The target is the outer membrane lipoprotein carrier protein LolA from Hyphomicrobiales.

Target sequence: MQGDFVQFGPNGERAEGKFFLARPGRIRFHYLPPARVDIIADGKSVSVKDRKLQTQDIWPLSKTPLRFLLAERINLTSDANVTSVSVEPDLVTVTITEDTTFVQGKLTLIFDSNTRELKQWTVTDAQGLDTSVAIYNVEVGKPTNAKLFEIDYLANVRQNQR

Starting minibinder sequence: QELDSEIIEDVKFSKDENGDYKVDLNIFHFIRDLGYYSSYFFNYTSSDYDEVLKRYEKQRDLFLKRLEEDYYRLLYGYYPFPLSFFLR

Predicted complex (target, then binder):
């Protein structure tokens, strides 16, 4: 599954790019200029690589709301993190809450009611600030290069510190 | 209130095959309470050693400043990871 995305931040900041998704657990967001960011989930971890800042931040996938987006299935009746399901003629809206000691937030997923395809999501942070992402031009079944989901963890550091 | 964290600086000064001076800088910031870490990468090459040193010091100081800012974001429970990615 792959396509385009657009992102809107809480202050109206706009970013856009290409996404590539292979459930379970694997996604890449490739941001277009002026952003120089790639976000990669490899099924275990999530990398945020910023080429402007020359940084890479690594999170365990299980500690991020991405785990719900990238899950093969979400059990809407038994998953304790699911706090709301709203069914409308065209849309299904699923609200998922995250309440751990160090990570707090809300993930709102919006699906097309007929196709069951994900259309949009919103992450709400601990301050109540929203960032929304919508996907479009979505292609399903197109072959995807597995290297898209590879994270270069510590290769250059391991060479020098072992 | 604190997070269990560690900063490791890994810096290497060398000469390349052309005789130019080179620096390779990596800074790691581990936050063990979250299973999270940051990696900061920088390299620079010049025939002028003093310029290599100057660029290293400037970039190191910028990385350390960002580390401090990120530490306080995480300490106060801000959700820094953008699924959301409104970032930086």
């Amino acid at each position: 599954m792959q396509g385009d995305f657009v992102q809107f931040g809480p202050n109206g900041e706009r970013a856009e790019g290409k996404f590539f998704l292979a459930r379970p657990g694997r996604i890449r967001f490739h941001y277009l200029p002026p952003a120089r960011v790639d976000i990669i989930a490899d099924g275990k971890s999530v990398s945020v690589k910023d080429r402007k800042l020359q940084t890479q931040d690594i999170w365990p996938l299980s500690k991020t709301p991405l785990r719900f987006l990238l899950a093969e299935r979400i059990n809407l009746t038994s998953d304790a993190n699911v706090t709301s399901v709203s069914v409308e003629p065209d849309l299904v809206t699923v609200t998922i809450t995250e309440d751990t000691t160090f990570v707090q937030g809300k993930l709102t997923l919006i699906f097309d009611s007929n196709t069951r395809e994900l259309k949009q999501w919103t992450v709400t942070d601990a301050q109540g600030l929203d960032t929304s992402v919508a996907i479009y031009n979505v292609e399903v079944g197109k072959p995807t290069n597995a290297k898209l989901f590879e994270i270069d963890y510590l290769a250059n550091v391991r060479q020098n510190q072992r | 209130q604190e997070l269990d964290s560690e900063i490791i600086e890994d810096v290497k000064f060398s000469k390349d095959e052309n005789g130019d001076y080179k620096v390779d800088l990596n800074i790691f910031h581990f936050i063990r309470d979250l299973g999270y870490y940051s990696s900061y990468f920088f390299n620079y090459t010049s025939s002028d050693y003093d310029e290599v040193l100057k660029r290293y010091e400037k970039q190191r100081d910028l990385f350390l400043k960002r580390l401090e800012e990120d530490y306080y974001r995480l300490l106060y429970g801000y959700y820094p990871f953008p699924l959301s990615f409104f970032l930086r």

All structures and binding effects here are computed, not measured.

## Mutant 1: L3M, D33S

Binder loop residues L3 and D33 both rest against target F102. What's the verdict on L3M with D33S?

Result: Unfavourable, with far weaker predicted binding, so the starting design remains the incumbent. The mutant cannot be placed reliably on LolA. The fit around F102 may be delicate, but either change could be responsible.

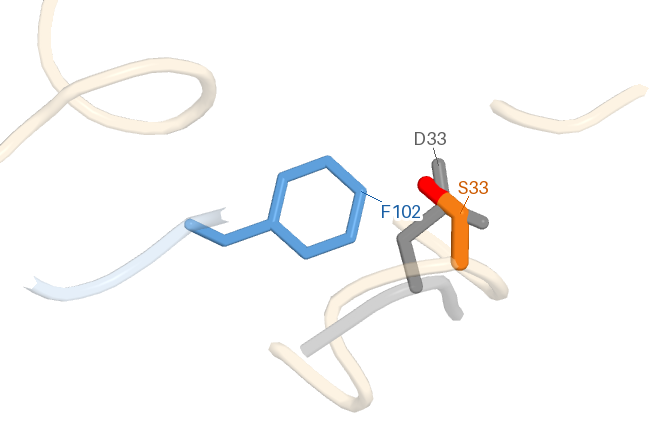
D33S near target F102, with the mutant laid onto the earlier design's pose, the old side chain gray, the new one orange and the target blue. Throughout, dashed lines are the polar contacts of just the one model drawn; a bond that most other predictions lack is treated as absent in the text.

## Mutant 2: N26L, S39I

On the binder's second strand, N26 hydrogen-bonds to target N156. On its third, S39 pairs backbone to backbone with target Q56. Is N26L with S39I an upgrade?

Result: Yes, a predicted upgrade, and both changes carry forward. L26 lies against target R158, while I39 keeps the pairing and reaches target L154 and A155. Binder D10 and D24 gain backbone hydrogen bonds to R158, although binder F41 leaves N156. Better coverage of this target helix probably helps.

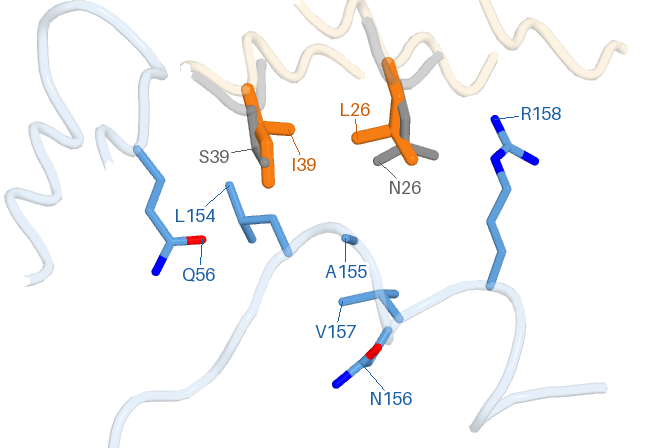
S39I and N26L with target Q56, L154, A155, N156 and R158.

## Mutant 3: Q59K, F81P, L83Y

Q59, in the binder's first helix, grazes target Q54. In the second helix, F81 touches target T64, P65, L66 and V123, and L83 touches target F29, L66 and V123. Do Q59K, F81P and L83Y leave LolA bound more firmly than the incumbent does?

Result: Yes, more firmly in the prediction, making this the new incumbent. The pose shifts. K59 hydrogen-bonds to Q54, and P81 meets target W59, which binder L74 leaves. Y83 lies against target P65, V103, G105 and V123 and hydrogen-bonds to target E98. Tyrosine plausibly suits a largely nonpolar site with an acid available to its hydroxyl, though no change is isolated.

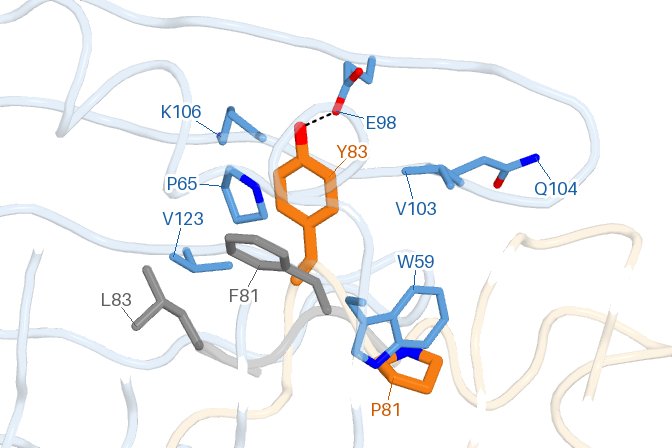
L83Y and F81P near target W59, P65, E98 and V123, with the old binder laid onto the new pose.

## Mutant 4: I39A, F63H

Binder I39 pairs with target Q56 and touches target L154, while F63, in the binder's first helix, leans on target Q54. Would the I39A, F63H mutant bind less well than the incumbent?

Result: No, it is predicted to bind about as well, and the incumbent stays. A39 keeps only the backbone pairing, and H63 just brushes target T55. In a shifted pose, binder Y40, L74 and P82 pick up target Q54, W59 and V46 respectively, which may offset the losses.

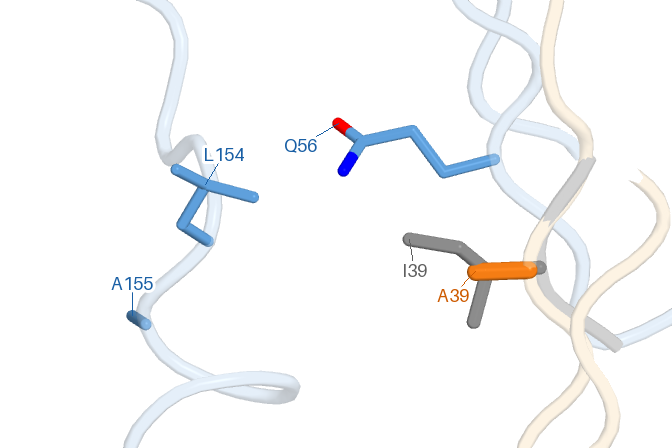
I39A with target Q56, L154 and A155.

## Mutant 5: K12I, P80S

K12, on the binder's first strand, hardly reaches target R158, and binder loop residue P80 skims target F102, D125 and A126. Does K12I with P80S damage the interface?

Result: No, predicted binding benefits, and both changes join the incumbent. I12 settles against R158, and S80 hydrogen-bonds to the backbone of target Q104. Removing a positive charge beside arginine may help, as may giving the loop a hydrogen-bond donor, which proline lacks.

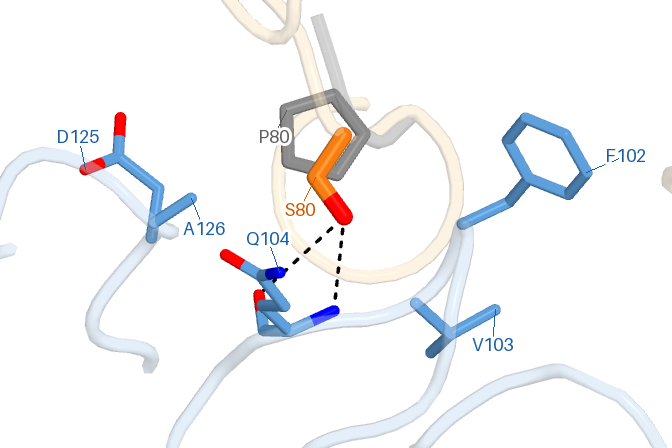
P80S with target F102, Q104, D125 and A126.

## Mutant 6: Y37L, S38D, F86H

Binder Y37 pairs with and lies against target I58, and binder S38 hydrogen-bonds to target D57. F86, in the binder's second helix, sits among target F29, I39, L66 and V123. Are Y37L, S38D and F86H together beneficial, detrimental or neutral?

Result: Strongly detrimental in the prediction, and not kept. No dependable pose emerges. Plausibly, D38 repels D57, and histidine is too polar for the hydrophobic pocket that holds F86.

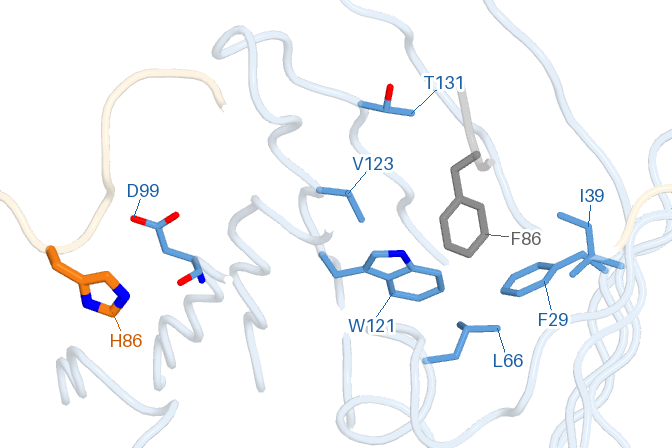
F86H near target F29, I39, L66 and V123, with the mutant laid onto the earlier pose.

## Mutant 7: L34V, F41G

Binder loop residue L34 touches target W59 and F102. On the third strand, F41 pairs with target Q54 and contacts target K49, Q54, T55 and L154. What's the verdict on L34V with F41G?

Result: Unfavourable, with much weaker computed binding, so the incumbent stands. V34 keeps F102 but loses W59, and G41 retains only the backbone pairing. Both changes remove nonpolar surface, and glycine may also loosen the strand.

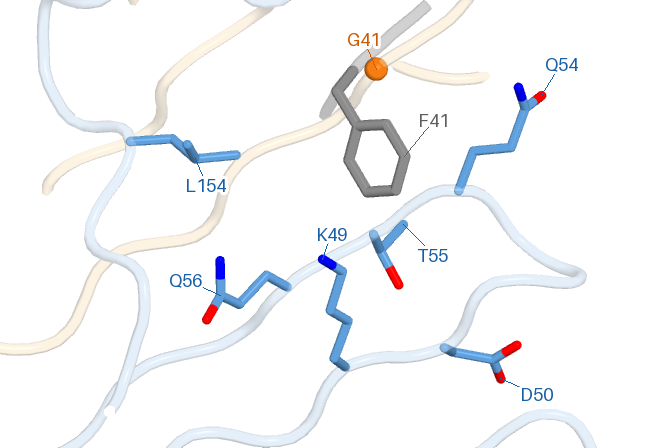
F41G with target K49, Q54, T55 and L154.

## Mutant 8: G35K, I39L, P81V

Binder G35, on the third strand, lightly touches target P60 and K63. Binder I39 meets target Q56, L154 and A155, and binder P81 rests on target W59. Is the combination of G35K, I39L and P81V an upgrade?

Result: No, a large predicted downgrade, and it is dropped. With no trustworthy pose, contacts cannot explain the loss. One possibility is that lysine crowds the space glycine leaves and brings positive charge too near K63.

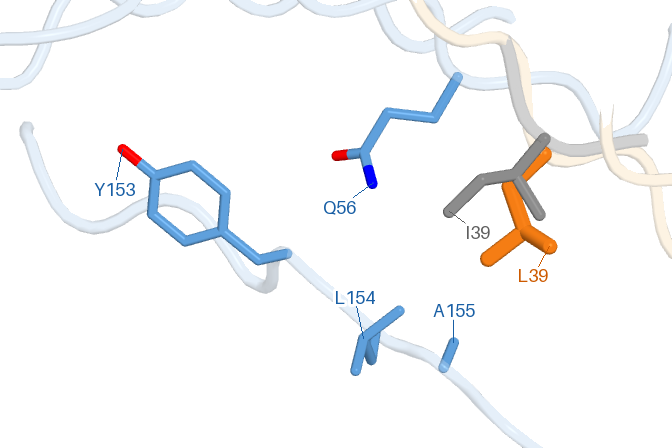
I39L with target Q56, Y153, L154 and A155.

## Mutant 9: I39S, P81F

Binder I39 pairs with target Q56 and covers target L154 and A155, while binder P81 contacts target W59. Do I39S and P81F, which restore the starting residues, leave LolA bound more firmly?

Result: No, far less firmly as modelled, and neither is kept. S39 still contacts Q56 and L154 but not A155, while F81 touches target V48 and W59. Binder S38 loses its hydrogen bond to target D57, and binder D10 its salt bridge to target R162. These indirect losses may contribute.

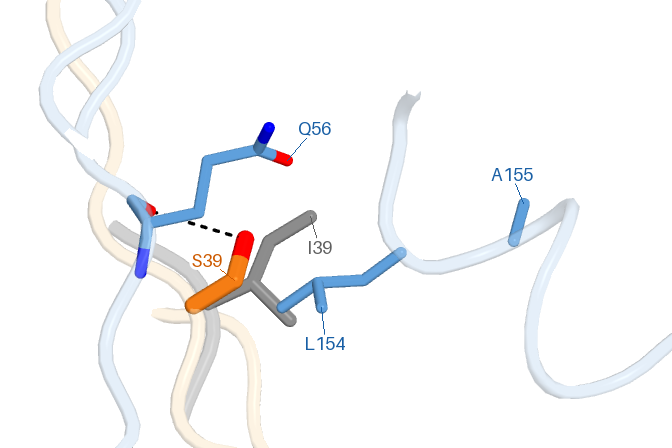
I39S with target Q56, L154 and A155.

## Mutant 10: L3I, D10Y, R66I

Binder L3 touches target F102. D10, on the binder's first strand, forms salt bridges with target R158 and R162, and R66, in its first helix, hydrogen-bonds to the backbone of target L53. Would the L3I, D10Y, R66I mutant bind less well than the incumbent?

Result: Yes, far less well by prediction, so it is set aside. Its placement is uncertain. Tyrosine cannot replace aspartate's charge, nor isoleucine arginine's side-chain hydrogen bond, so lost polar interactions are a reasonable suspicion.

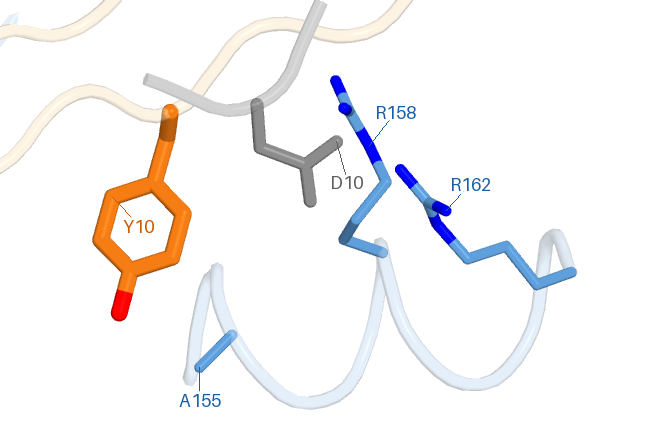
D10Y near target A155, R158 and R162, with the mutant laid onto the earlier pose.

## Mutant 11: F41G, Y78K

Binder F41 lies against target K49, Q54, T55 and L154, and binder loop residue Y78 makes a backbone hydrogen bond to target Q127. Does F41G with Y78K damage the interface?

Result: Yes, predicted binding suffers, and the incumbent holds. G41 keeps its backbone pairing with Q54, while K78 only grazes Q127. Binder I12 and D24 also lose contacts with target R158, suggesting that removing the ring may unsettle the neighbouring strands.

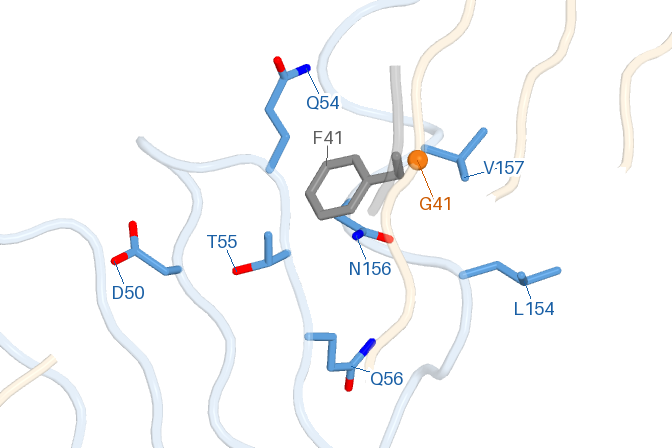
F41G with target Q54, T55, Q56 and L154.

## Mutant 12: L26A, Y36W, L87F

Binder L26 touches target R158, binder Y36 touches target W59, and L87, in the binder's second helix, spans target P10 and T131. Which label fits L26A, Y36W and L87F together: beneficial, detrimental or neutral?

Result: Detrimental to predicted binding, so none is adopted. A26 has no lasting target contact, W36 stays on W59, and F87 keeps T131 but loses P10. The larger rings find no new partners, so they probably do not repay the lost leucine contacts.

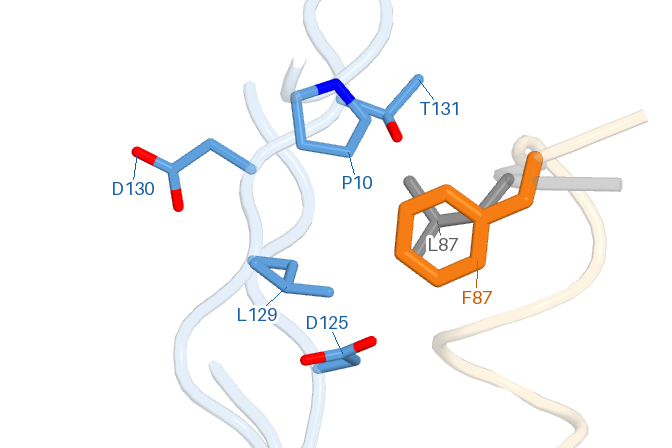
L87F with target P10, D130 and T131.

## Mutant 13: F41G, Y79F

Binder F41 contacts target K49, Q54, T55 and L154, whereas binder loop residue Y79 has no consistent partner on LolA. What's the verdict on F41G with Y79F?

Result: Unfavourable, with far weaker predicted binding, and the incumbent remains. G41 holds only the pairing with Q54, and F79 brushes target Q127. Binder D10 loses its salt bridges to target R158 and R162. F41G has now fared poorly with different companions, which points to the missing ring, although it has not been tested alone.

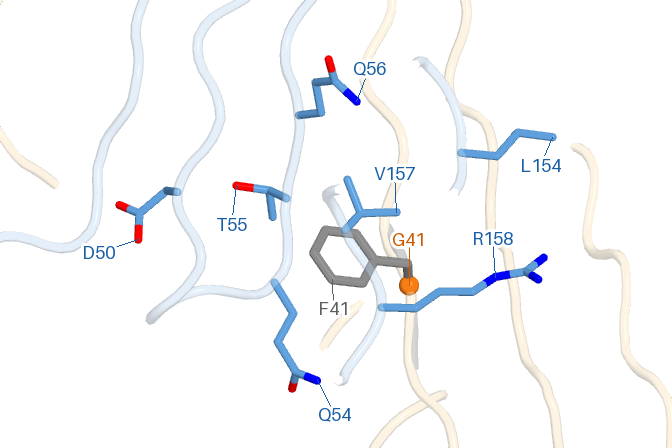
F41G with target Q54, T55, L154 and R158.

## Mutant 14: Y36W, Y37I, I39S

Along the binder's third strand, Y36 touches target W59, Y37 pairs with target I58, and I39 meets target Q56, L154 and A155. Are Y36W, Y37I and I39S an upgrade?

Result: No, a steep predicted downgrade, and they are discarded. The binder finds no convincing position on LolA. Side chains may be needed to hold this strand against its partner, but the responsible change cannot be identified.

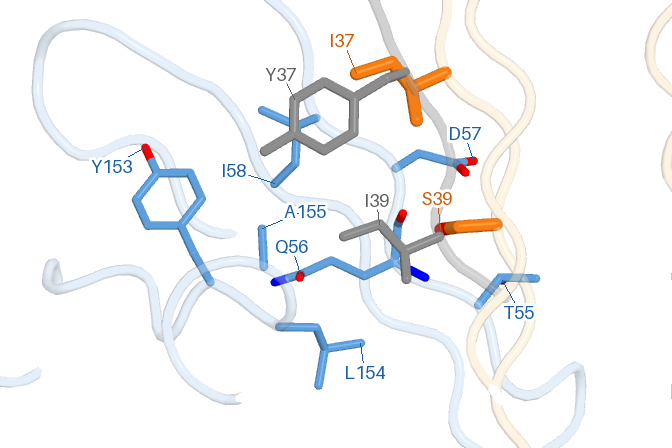
I39S and Y37I near target Q56, I58, L154 and A155, with the mutant laid onto the earlier pose.

## Mutant 15: L25K, G35M, F41Y

Binder L25 skims target R158, and binder G35 skims target P60 and K63. Binder F41 nestles against target K49, Q54, T55 and L154. Do L25K, G35M and F41Y leave LolA bound more firmly?

Result: No, much less firmly in the prediction, so the incumbent is unchanged. No reliable contacts can be read. Lysine might disturb the binder's fold or repel R158, and there may be no room for methionine or for tyrosine's hydroxyl.

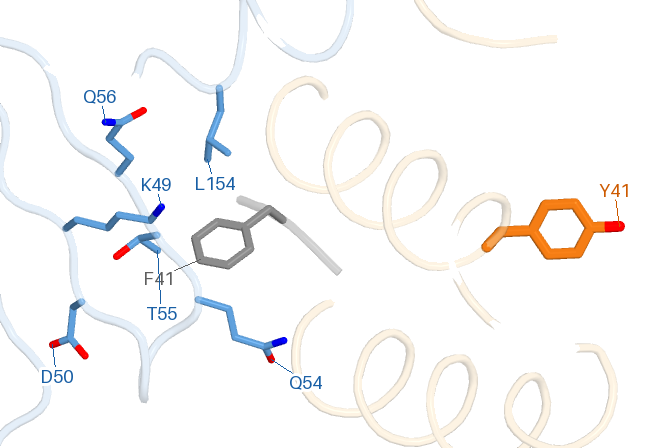
F41Y near target K49, Q54, T55 and L154, with the mutant laid onto the earlier pose.

## Mutant 16: F28L, I39V

F28, on the binder's second strand, touches target A155. Binder I39 pairs with target Q56 and touches target L154 and A155. Would the F28L, I39V mutant bind less well?

Result: No, it is expected to bind about as well, and the incumbent is retained. L28 still reaches A155, and V39 keeps only the pairing. Binder L26 gains contact with A155, perhaps compensating. Binder D10 loses its salt bridges here too, so their loss alone is unlikely to explain the large drops in other mutants.

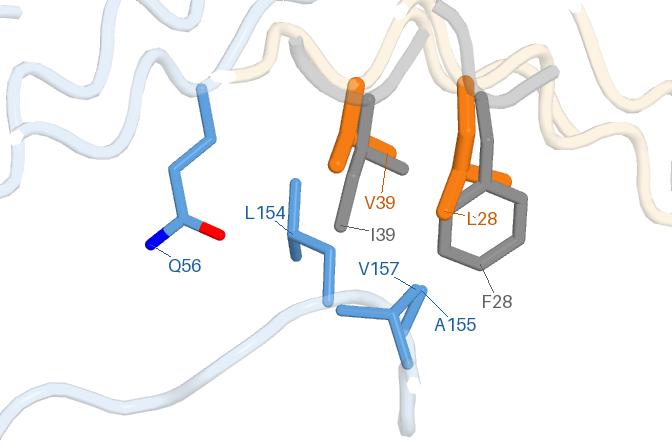
I39V and F28L with target Q56, L154, A155 and V157.

## Mutant 17: L26D, F41H

Binder L26 rests on target R158, and binder F41 on target K49, Q54, T55 and L154. Does L26D with F41H damage the interface?

Result: Yes, predicted binding suffers greatly, and neither change carries forward. D26 forms no stable target contact, even though its charge complements R158, and H41 keeps just the backbone pairing with Q54. Both positions seem better served by nonpolar packing, though their effects cannot be separated.

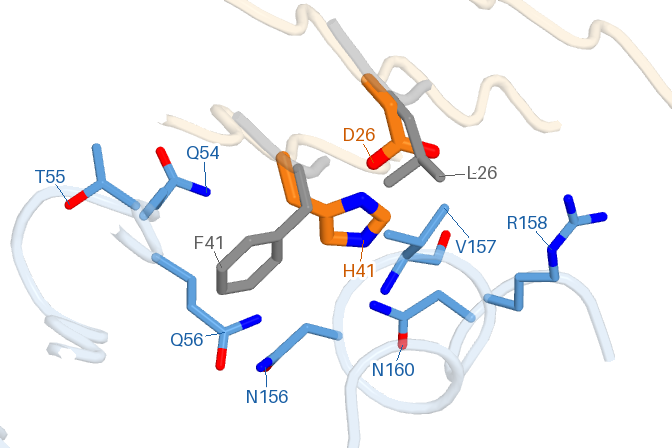
F41H and L26D with target Q54, T55, N156 and R158.

## Mutant 18: D10K, Y37P, L87H

Binder D10 forms salt bridges with target R158 and R162, binder Y37 pairs with target I58, and binder L87 touches target P10 and T131. Are D10K, Y37P and L87H together beneficial, detrimental or neutral?

Result: Severely detrimental as computed, leaving the incumbent in place. The bound arrangement is unresolved, but each change carries a plausible cost. Lysine would face positive charges, proline lacks the backbone NH used in strand pairing, and histidine adds polarity where leucine packed.

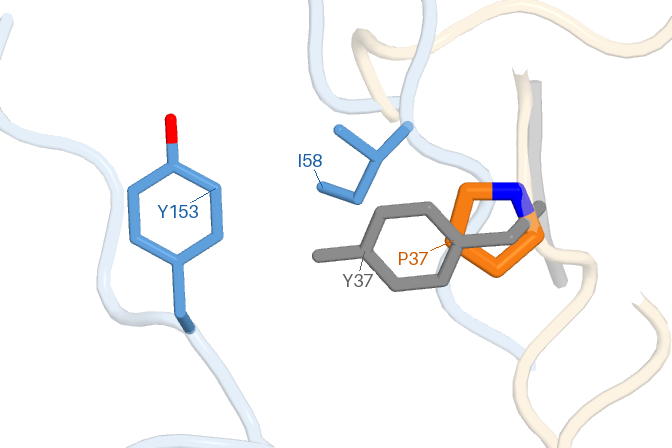
Y37P near target I58 and Y153, with the mutant laid onto the earlier pose.

## Which design comes out best?

Mutant 5 does, with a confidently modelled interface and far better predicted binding than the start. It carries K12I, N26L, S39I, Q59K, P80S, F81P and L83Y.

Final sequence: QELDSEIIEDVIFSKDENGDYKVDLLIFHFIRDLGYYSIYFFNYTSSDYDEVLKRYEKKRDLFLKRLEEDYYRLLYGYYSPPYSFFLR

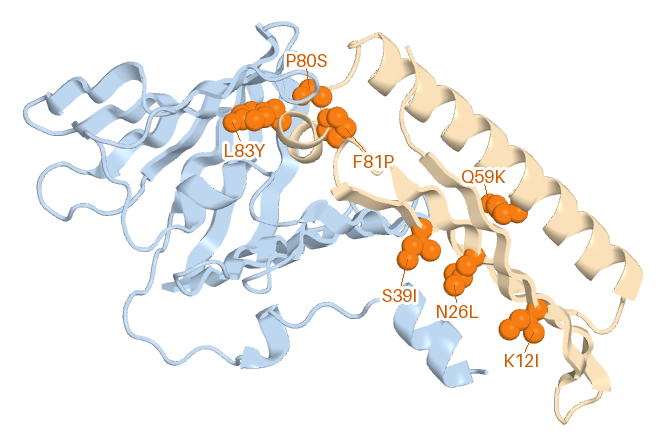
The whole final complex, with the target pale blue, the binder pale orange and side chains that differ from the start as orange spheres.

## What does LolA want from a binder?

Every mutant combines changes, so preferences at single positions are inferences. The predictions favour a strand whose backbone at binder positions 37, 39 and 41 pairs with target I58, Q56 and Q54, with Y37, S38 and especially F41 retained. Position 39 appears to accept isoleucine, valine or alanine, whereas mutants introducing serine or leucine there fare poorly.

They also favour a helix that sets binder F85, F86 and L87 against LolA's nonpolar surface, with binder P81 on target W59 and binder Y83 hydrogen-bonding to target E98. In the binder's loops, they favour keeping L3, D33 and L34 around target F102, and a donor such as S80 for the backbone of target Q104. Beside target R158, they favour aliphatic residues at binder positions 12 and 26 and aspartate at 10, although its salt bridges appear dispensable.

The predictions argue against glycine, histidine or tyrosine at binder position 41, long side chains at 35, replacing Y37, an acid at 38 beside target D57, and polar replacements at 26, 86 or 87. Backbone pairing survives in several mutants with weaker predicted binding, so it seems to need well-fitted side chains around it.